Scientist: How does a nanobody grip helices that mix exposed hydrophobic side chains with many charged ones, mostly glutamates? Our target is a TetR family transcriptional regulator from Actinomycetes.

The target sequence is MNAPSTQDTACETPRPMRADARRNHQRIVECAREAFAEHGPDAPLDDIARRAGVGPGTLYRHFPHRDALIEAVYRSSIENLAARAFELMETHPPVEALELWFRAQVDYVMDKQSLAMTLKAAIDRGSEAFTLCSKLITEAATTMLRNAQATGLIRPELEPRDLLRLGHGIGVACDNAPEAADRLIAVTLAGLRTPG

The starting nanobody is QVQLQESGGGLVQAGGSLRLSCAASGRNVGLLLSGWYRQAPGKERELVATISLTDNADYADSVRGRFTIARDNAKNTVYLQMNSLNPEDTAVYYCNAYAFYRSGATISLYWGQGTQVTVSS

Predicted structure:
């Protein structure tokens, strides 16, 4: 529990939002993600509101503090990565879906490394938001891995957390080194396959 | 869009049982990770139990062995069976669930409005 999470407990009300408020919420988060990627975690909130086409009062009602917006961007990123897993499983054979998703995970870590460090500093690892994100991405990894293992082509001893650790490790280690990332992804994916 | 509705709360004597239900409504909704949370007056909301798409359940230490979470995918409903209740379980109980929409390939988290559970000593 960190100070921003304690201060923001009341900001995550359990009541459902109306459709127009939800659309505004999503638009603000997407614009914030872009602004943080371009200008860092200190990107002006007024600029984010302008990009999203909302007034500053509307932005404040959704996100009373910068840390709440940073947390929302983090959650959105994890939700997008998880959604990609389920999309790939519906549109590709199981092993191909696993391979594509593994690359998407590495790309996410590489593209968001500086922002990820800032977001992690703002998010208590014991917080509700971190717990929900951790469980969601674990569910996506579990479903993806089980789907691929059912073919008999992927090592049956692998655990979902192994997949997440490998992707995170490559992404962190290969920051600013995309050709090295490509090689390590290829080696890793080959190693996930059943021997023989 | 998904709407979650809790039911089954109420007043119960210590040692008693309640079963909470969380029904999801909305077109083309498929529930993923779902959970129950609770908030007593003046306290932060806390996790009670979660259940994954594959029925893997996790529980807070304070309720392990007394509470059971379950899901019925055909009815898009998540349940919390609460046994051996004590006054410290008194709280507003909220359900949540992630939902996957195939149109647009998106996942969003939804919360219910809450149901009161009061355990009298």
């Amino acid at each position: 529990m960190n100070a921003p999470s304690t201060q923001d407990t009341a900001c995550e009300t359990p009541r459902p939002m109306r459709a127009d408020a939800r659309r505004n919420h999503q638009r603000i988060v997407e614009c914030a993600r872009e602004a943080f990627a371009e200008h860092g975690p200190d990107a002006p909130l007024d600029d984010i509101a302008r990009r999203a086409g909302v007034g500053p009062g509307t932005l404040y009602r959704h996100f009373p503090h910068r840390d709440a917006l940073i947390e929302a961007v983090y959650r959105s990123s994890i939700e997008n990565l998880a959604a990609r897993a389920f999309e790939l499983m519906e549109t590709h054979p199981p092993v191909e879906a696993l391979e594509l998703w593994f690359r998407a995970q590495v790309d996410y870590v590489m593209d968001k490394q500086s922002l990820a460090m800032t977001l992690k500093a703002a998010i208590d690892r014991g917080s509700e938001a971190f717990t929900l994100c951790s469980k969601l991405i674990t569910e996506a990894a579990t479903t993806m891995l089980r789907n691929a293992q059912a073919t008999g082509l992927i090592r049956p001893e692998l655990e979902p957390r192994d997949l997440l650790r490998l992707g995170h490790g490559i992404g962190v280690a290969c920051d600013n080194a995309p050709e090295a990332a490509d090689r390590l992804i290829a080696v890793t994916l080959a190693g996930l396959r059943t021997p023989g | 869009q998904v709407q979650l509705q809790e039911s089954g709360g109420g007043l119960v004597q210590a040692g008693g049982s309640l079963r909470l239900s969380c029904a999801a409504s909305g077109r083309n909704v498929g529930l993923l990770l779902s959970g129950w949370y609770r908030q007593a007056p003046g306290k932060e909301r806390e996790l009670v139990a979660t259940i994954s798409l594959t029925d893997n359940a996790d529980y807070a230490d304070s309720v392990r062995g007394r509470f059971t979470i379950a899901r019925d995918n055909a009815k898009n409903t998540v349940y919390l069976q609460m046994n051996s209740l004590n006054p410290e379980d008194t709280a507003v109980y909220y359900c949540n669930a992630y939902a996957f929409y195939r149109s647009g390939a998106t996942i969003s988290l939804y919360w219910g409005q809450g149901t009161q559970v009061t355990v009298s000593s």

Colleague: It has to cover greasy surface while accommodating nearby charges. All structures and binding changes here are computed predictions, not observations. Numbering is sequential along each chain, not by an antibody scheme. Each candidate edits the best nanobody so far, called the reference.

Scientist: What about N to D at position 96, S to D at 108 and L to F at 109, in CDR3?

Colleague: That comes out far behind in the prediction. F109 meets the target's R22 and L132, but the previously free position 108 now puts negative charge near its E79. A framework salt bridge to target E128 also disappears. Repulsion may contribute, though no edit is isolated.

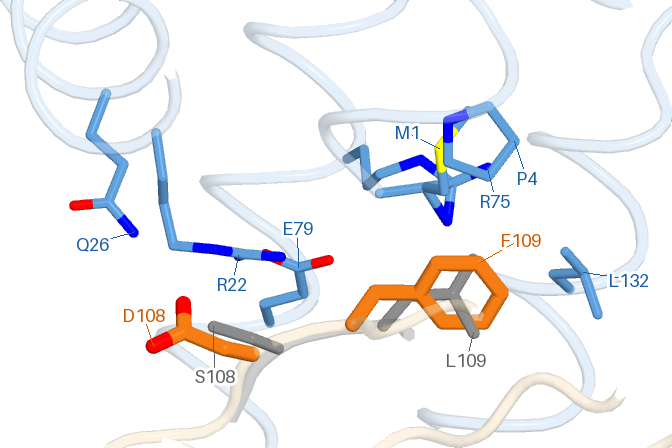
Binder edits L to F at 109 and S to D at 108 near target R22, E79 and L132, with old side chains gray, new ones orange and target residues blue. Dashes in these pictures mark polar contacts in a single prediction; the discussion ignores those that don't recur across predictions.

Scientist: And S to T at position 52, in CDR2?

Colleague: Predicted binding is about unchanged. Threonine rests against the target's E139, which serine only grazes, but binder L33 loses its backbone hydrogen bond there, perhaps offsetting the gain.

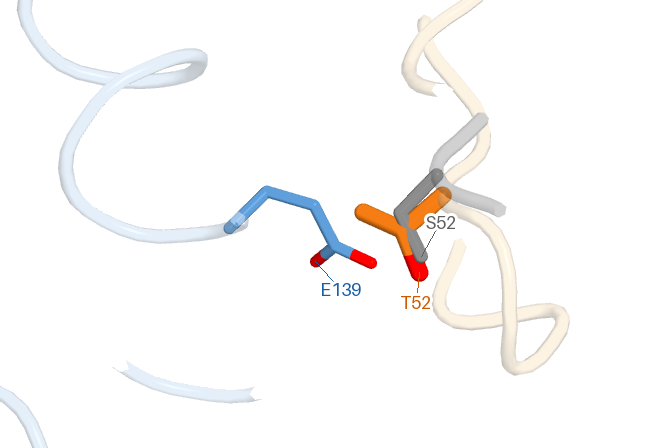
S to T at binder position 52, beside target E139.

Scientist: F to Y at position 100, in CDR3?

Colleague: The model rates it about level. The ring keeps the target's F86, leaves A83 and gains a hydrogen bond to E90 as the pose shifts. We keep the starting design.

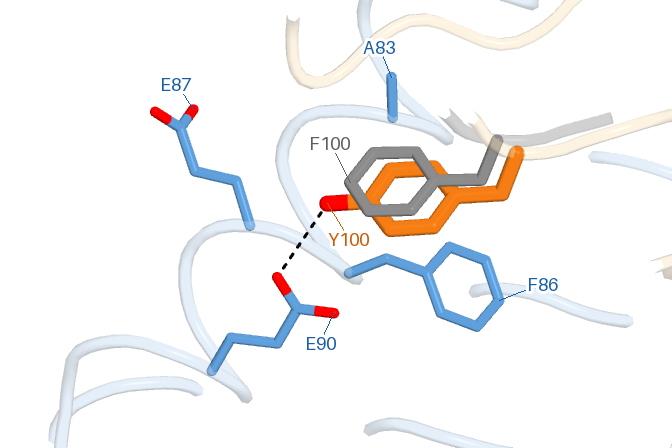
F to Y at binder position 100, with target A83, F86 and E90.

Scientist: L to F at position 32, in CDR1, with L to Q at 109?

Colleague: It is much less likely to bind, by the model. L32 originally lies against the target's F86, and the larger ring might crowd it, but no reliable complex emerges to show which edit matters.

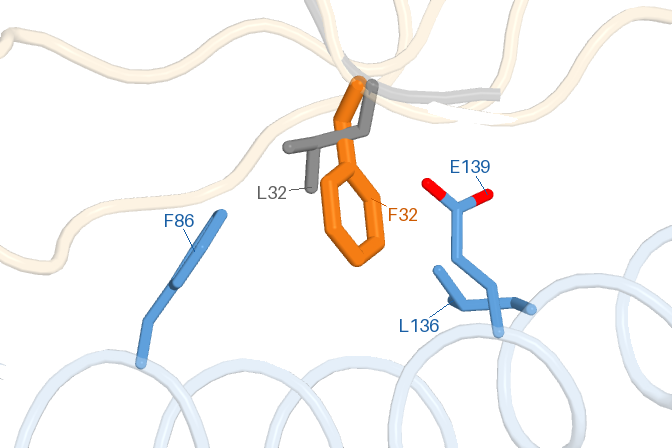
L to F at binder position 32, near target F86, L136 and E139.

Scientist: L to N at position 32, S to F at 52 and A to N at 105, in CDR3?

Colleague: This is a far poorer predicted binder. F52 covers the target's E139, but N32 only brushes F86 and N105 loosens contact with E87. Binder D58 also loses its salt bridge to target K135. Weakened hydrophobic packing is one possible cause.

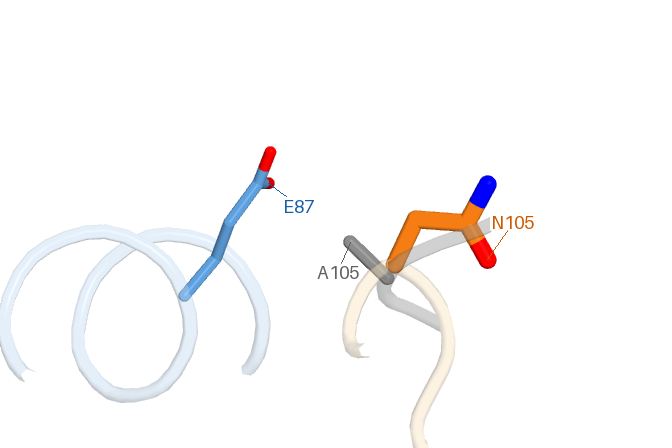
A to N at binder position 105, beside target E87.

Scientist: L to I at position 32 alone?

Colleague: It comes out ahead in the prediction and becomes the reference. Isoleucine keeps the target's F86 and also touches E139. The pose shifts, and binder S52 and T54 gain hydrogen bonds to E139 while L33 loses one. Branching nearer the backbone may seat both loops better.

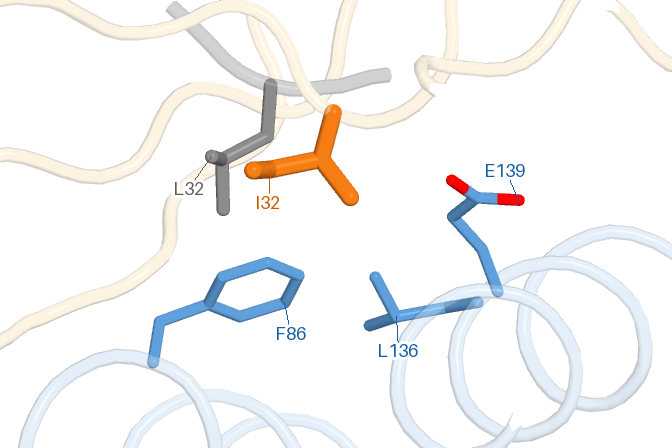
L to I at binder position 32, with target F86, L136 and E139.

Scientist: S to N at position 52, F to L at 100 and S to E at 108?

Colleague: Predicted binding stays much the same, so I32 remains our only edit. N52 retains the hydrogen bond to the target's E139, L100 still touches F86, and E108 pairs with R22. Two CDR2 backbone bonds to E139 vanish, possibly cancelling that gain.

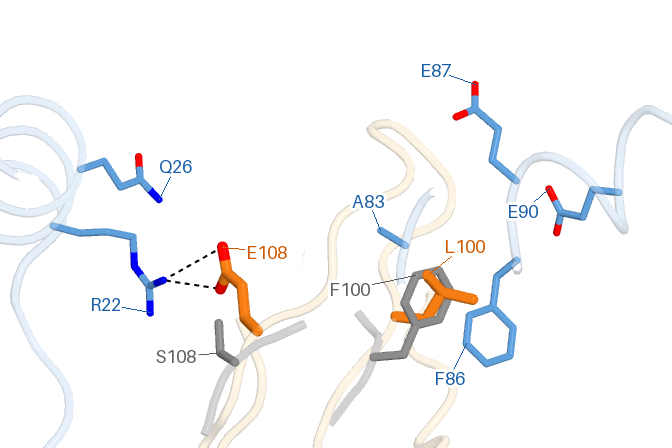
F to L at binder position 100 and S to E at 108, with target R22, F86 and E90.

Scientist: N to M at position 96, Y to F at 98 and I to T at 107, all in CDR3?

Colleague: The prediction puts it far behind. M96 reaches the target's L132, while F98 keeps its packing but cannot hydrogen-bond to E79. Smaller, polar T107 loses isoleucine's contacts with A82, F86 and L136. Uncovering that patch may be costly, though the edits are confounded.

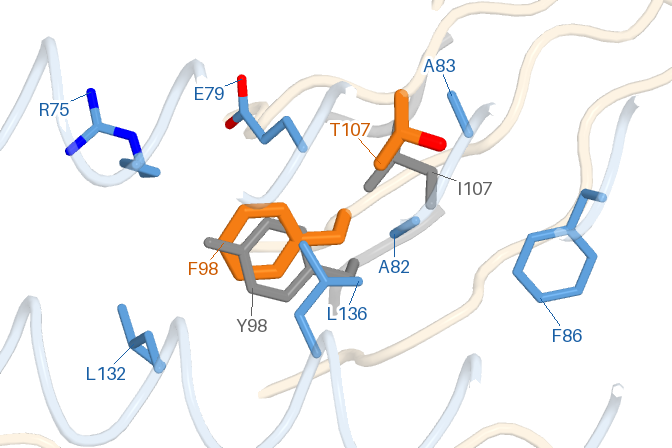
Y to F at binder position 98 and I to T at 107, with target E79, F86 and L136.

Scientist: I to E at position 32?

Colleague: By the model, it is far less likely to bind. A carboxylate replaces the hydrophobic contact with the target's F86 and sits near E139, which loses hydrogen bonds from binder S52 and T54. Repulsion and lost packing probably both hurt.

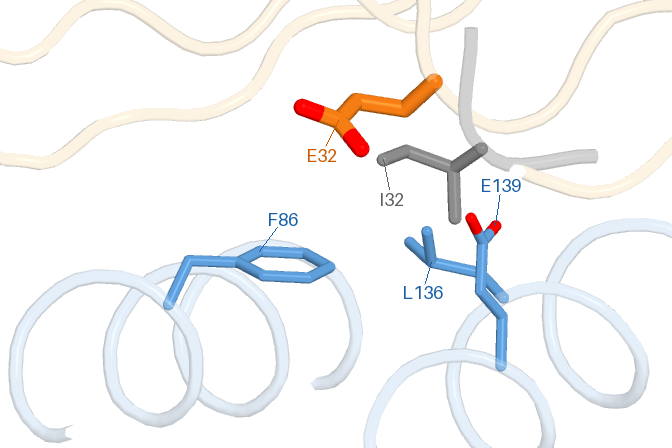
I to E at binder position 32, near target F86 and E139.

Scientist: L to K at position 33, in CDR1, Y to D at 98 and I to L at 107?

Colleague: That makes a much poorer predicted binder, with no dependable pose. In the reference, L33 touches the target's K135 and Y98 bonds to E79, so both new charges could face their own kind. The effect of reshaping 107 cannot be separated.

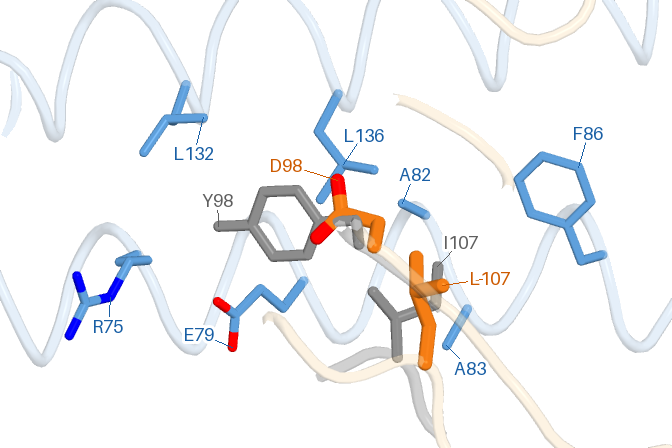
I to L at binder position 107 and Y to D at 98, overlaid on the reference pose near target E79, F86 and L136.

Scientist: F to I at position 100?

Colleague: It draws level in the prediction. Isoleucine also touches the target's F86, suggesting that a ring is optional here, although binder R102 loses its packing against E90.

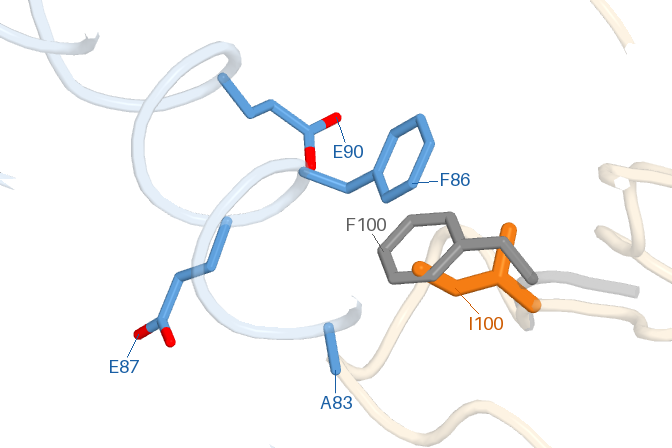
F to I at binder position 100, with target F86 and E90.

Scientist: L to F at position 53, in CDR2?

Colleague: It is about as likely to bind, by the model. The residue moves from the target's E139 to T143, binder S52 lets go of E139, and contacts form around L132. That looks like an even trade, and the reference stands.

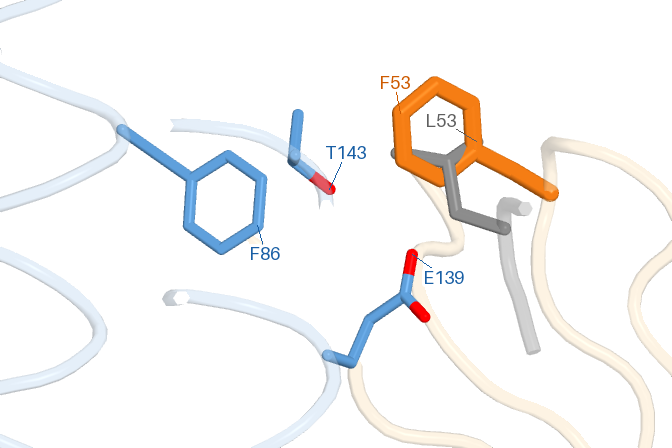
L to F at binder position 53, with target F86, E139 and T143.

Scientist: D to W at position 58, in CDR2, and I to H at 107?

Colleague: This falls far behind in the prediction, without a trustworthy pose. Tryptophan cannot keep the salt bridge to the target's K135, and histidine brings polarity where isoleucine covers F86 and L136. Either could be responsible.

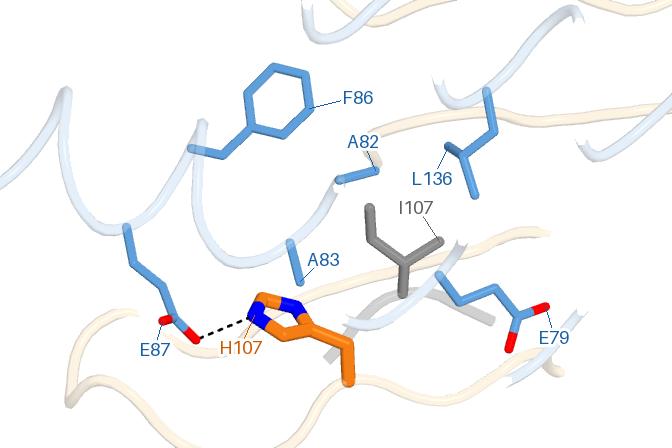
I to H at binder position 107, near target A82, F86 and L136.

Scientist: Y to F at position 98 with S to D at 103, in CDR3?

Colleague: This is a better predicted binder, and both edits carry forward. F98 gives up the hydrogen bond to the target's E79 but keeps L132 and L136. As the pose shifts, binder L109 and W111 also meet L132, perhaps improving hydrophobic burial. Position 103 has no lasting contact either way, but neither edit can take sole credit.

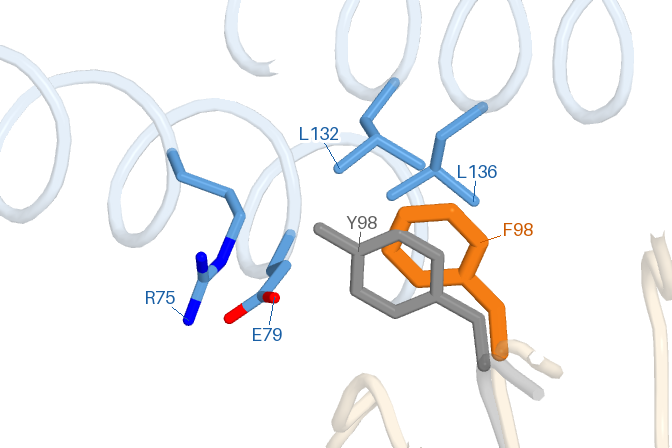
Y to F at binder position 98, with target E79, L132 and L136.

Scientist: I to K at position 32, F to P at 98 and S to N at 108?

Colleague: Binding is much less likely, by the model, and the pose is uncertain. The edits remove hydrophobic partners of the target's F86, L132 and L136, and proline may distort CDR3, but those explanations are inferences.

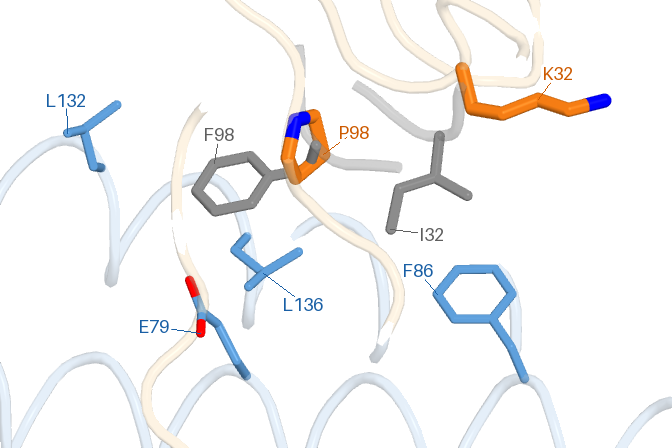
F to P at binder position 98 and I to K at 32, overlaid on the reference pose near target F86, L132 and L136.

Scientist: S to T at position 52, A to I at 57, in CDR2, and F to Y at 100?

Colleague: Together they come out ahead in the prediction, giving a new reference. T52 hydrogen-bonds to the target's E139, which serine only skims. Y100 keeps A83 and F86 while bonding to E90 and the E87 backbone. Position 57 still makes no stable contact. The edits at 52 and 100 were each neutral earlier, so their combination, the changed background or I57 may matter.

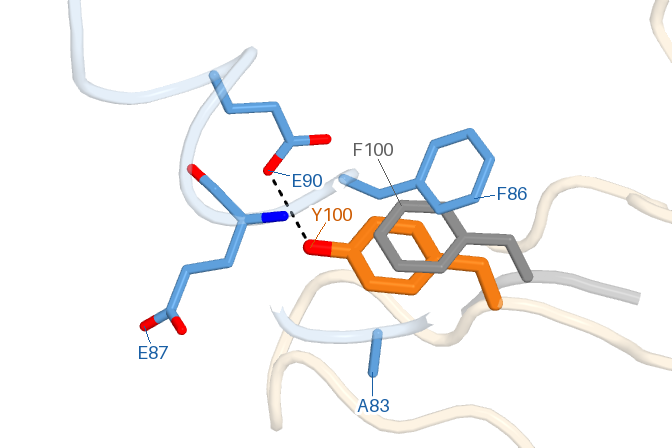
F to Y at binder position 100, with target A83, F86, E87 and E90.

Scientist: Y to R at position 100?

Colleague: Predicted binding hardly changes, so tyrosine stays. Arginine touches the target's F86 and forms a salt bridge with E90, but binder R102 loses its own. One pairing seems simply to replace another.

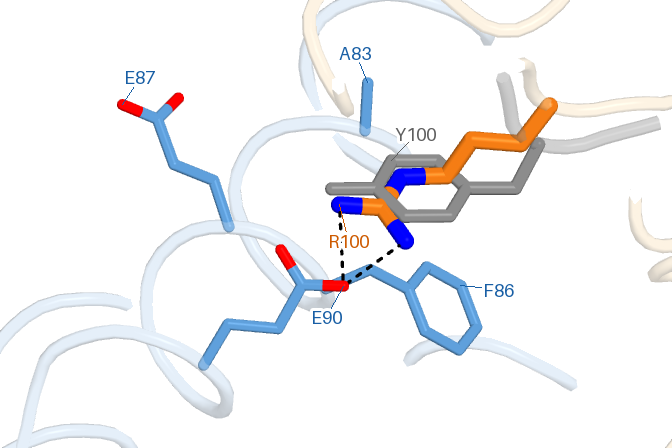
Y to R at binder position 100, with target F86, E87 and E90.

Scientist: Which design is best overall?

Colleague: The one carrying I32, T52, I57, F98, Y100 and D103. It is a far better predicted binder than the start, with a confidently modelled interface.

Its sequence is QVQLQESGGGLVQAGGSLRLSCAASGRNVGLILSGWYRQAPGKERELVATITLTDNIDYADSVRGRFTIARDNAKNTVYLQMNSLNPEDTAVYYCNAFAYYRDGATISLYWGQGTQVTVSS

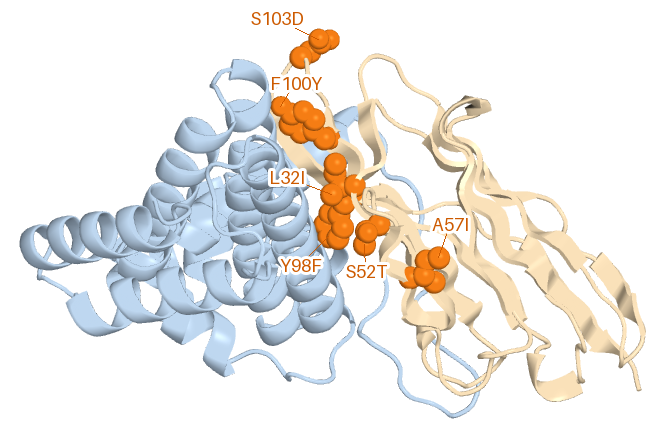
The final complex, with the target pale blue, the binder pale orange and side chains differing from the start as orange spheres.

Scientist: So what does this target want?

Colleague: The predictions favor hydrophobic binder residues I32, F98 and I107 over the target's F86, L132 and L136. Around them, the binder's T52 and T54 hydrogen-bond to target E139, while its R45, D58 and R102 pair with target E128, K135 and E90, respectively. Binder position 100 tolerates varied side chains that reach target F86.

The predictions argue against acid at binder position 32. Less certainly, since the edits came in groups, they disfavor polar residues at 107, aspartate or proline at 98, and losing D58. An extra hydrogen bond or salt bridge alone does not ensure better predicted binding.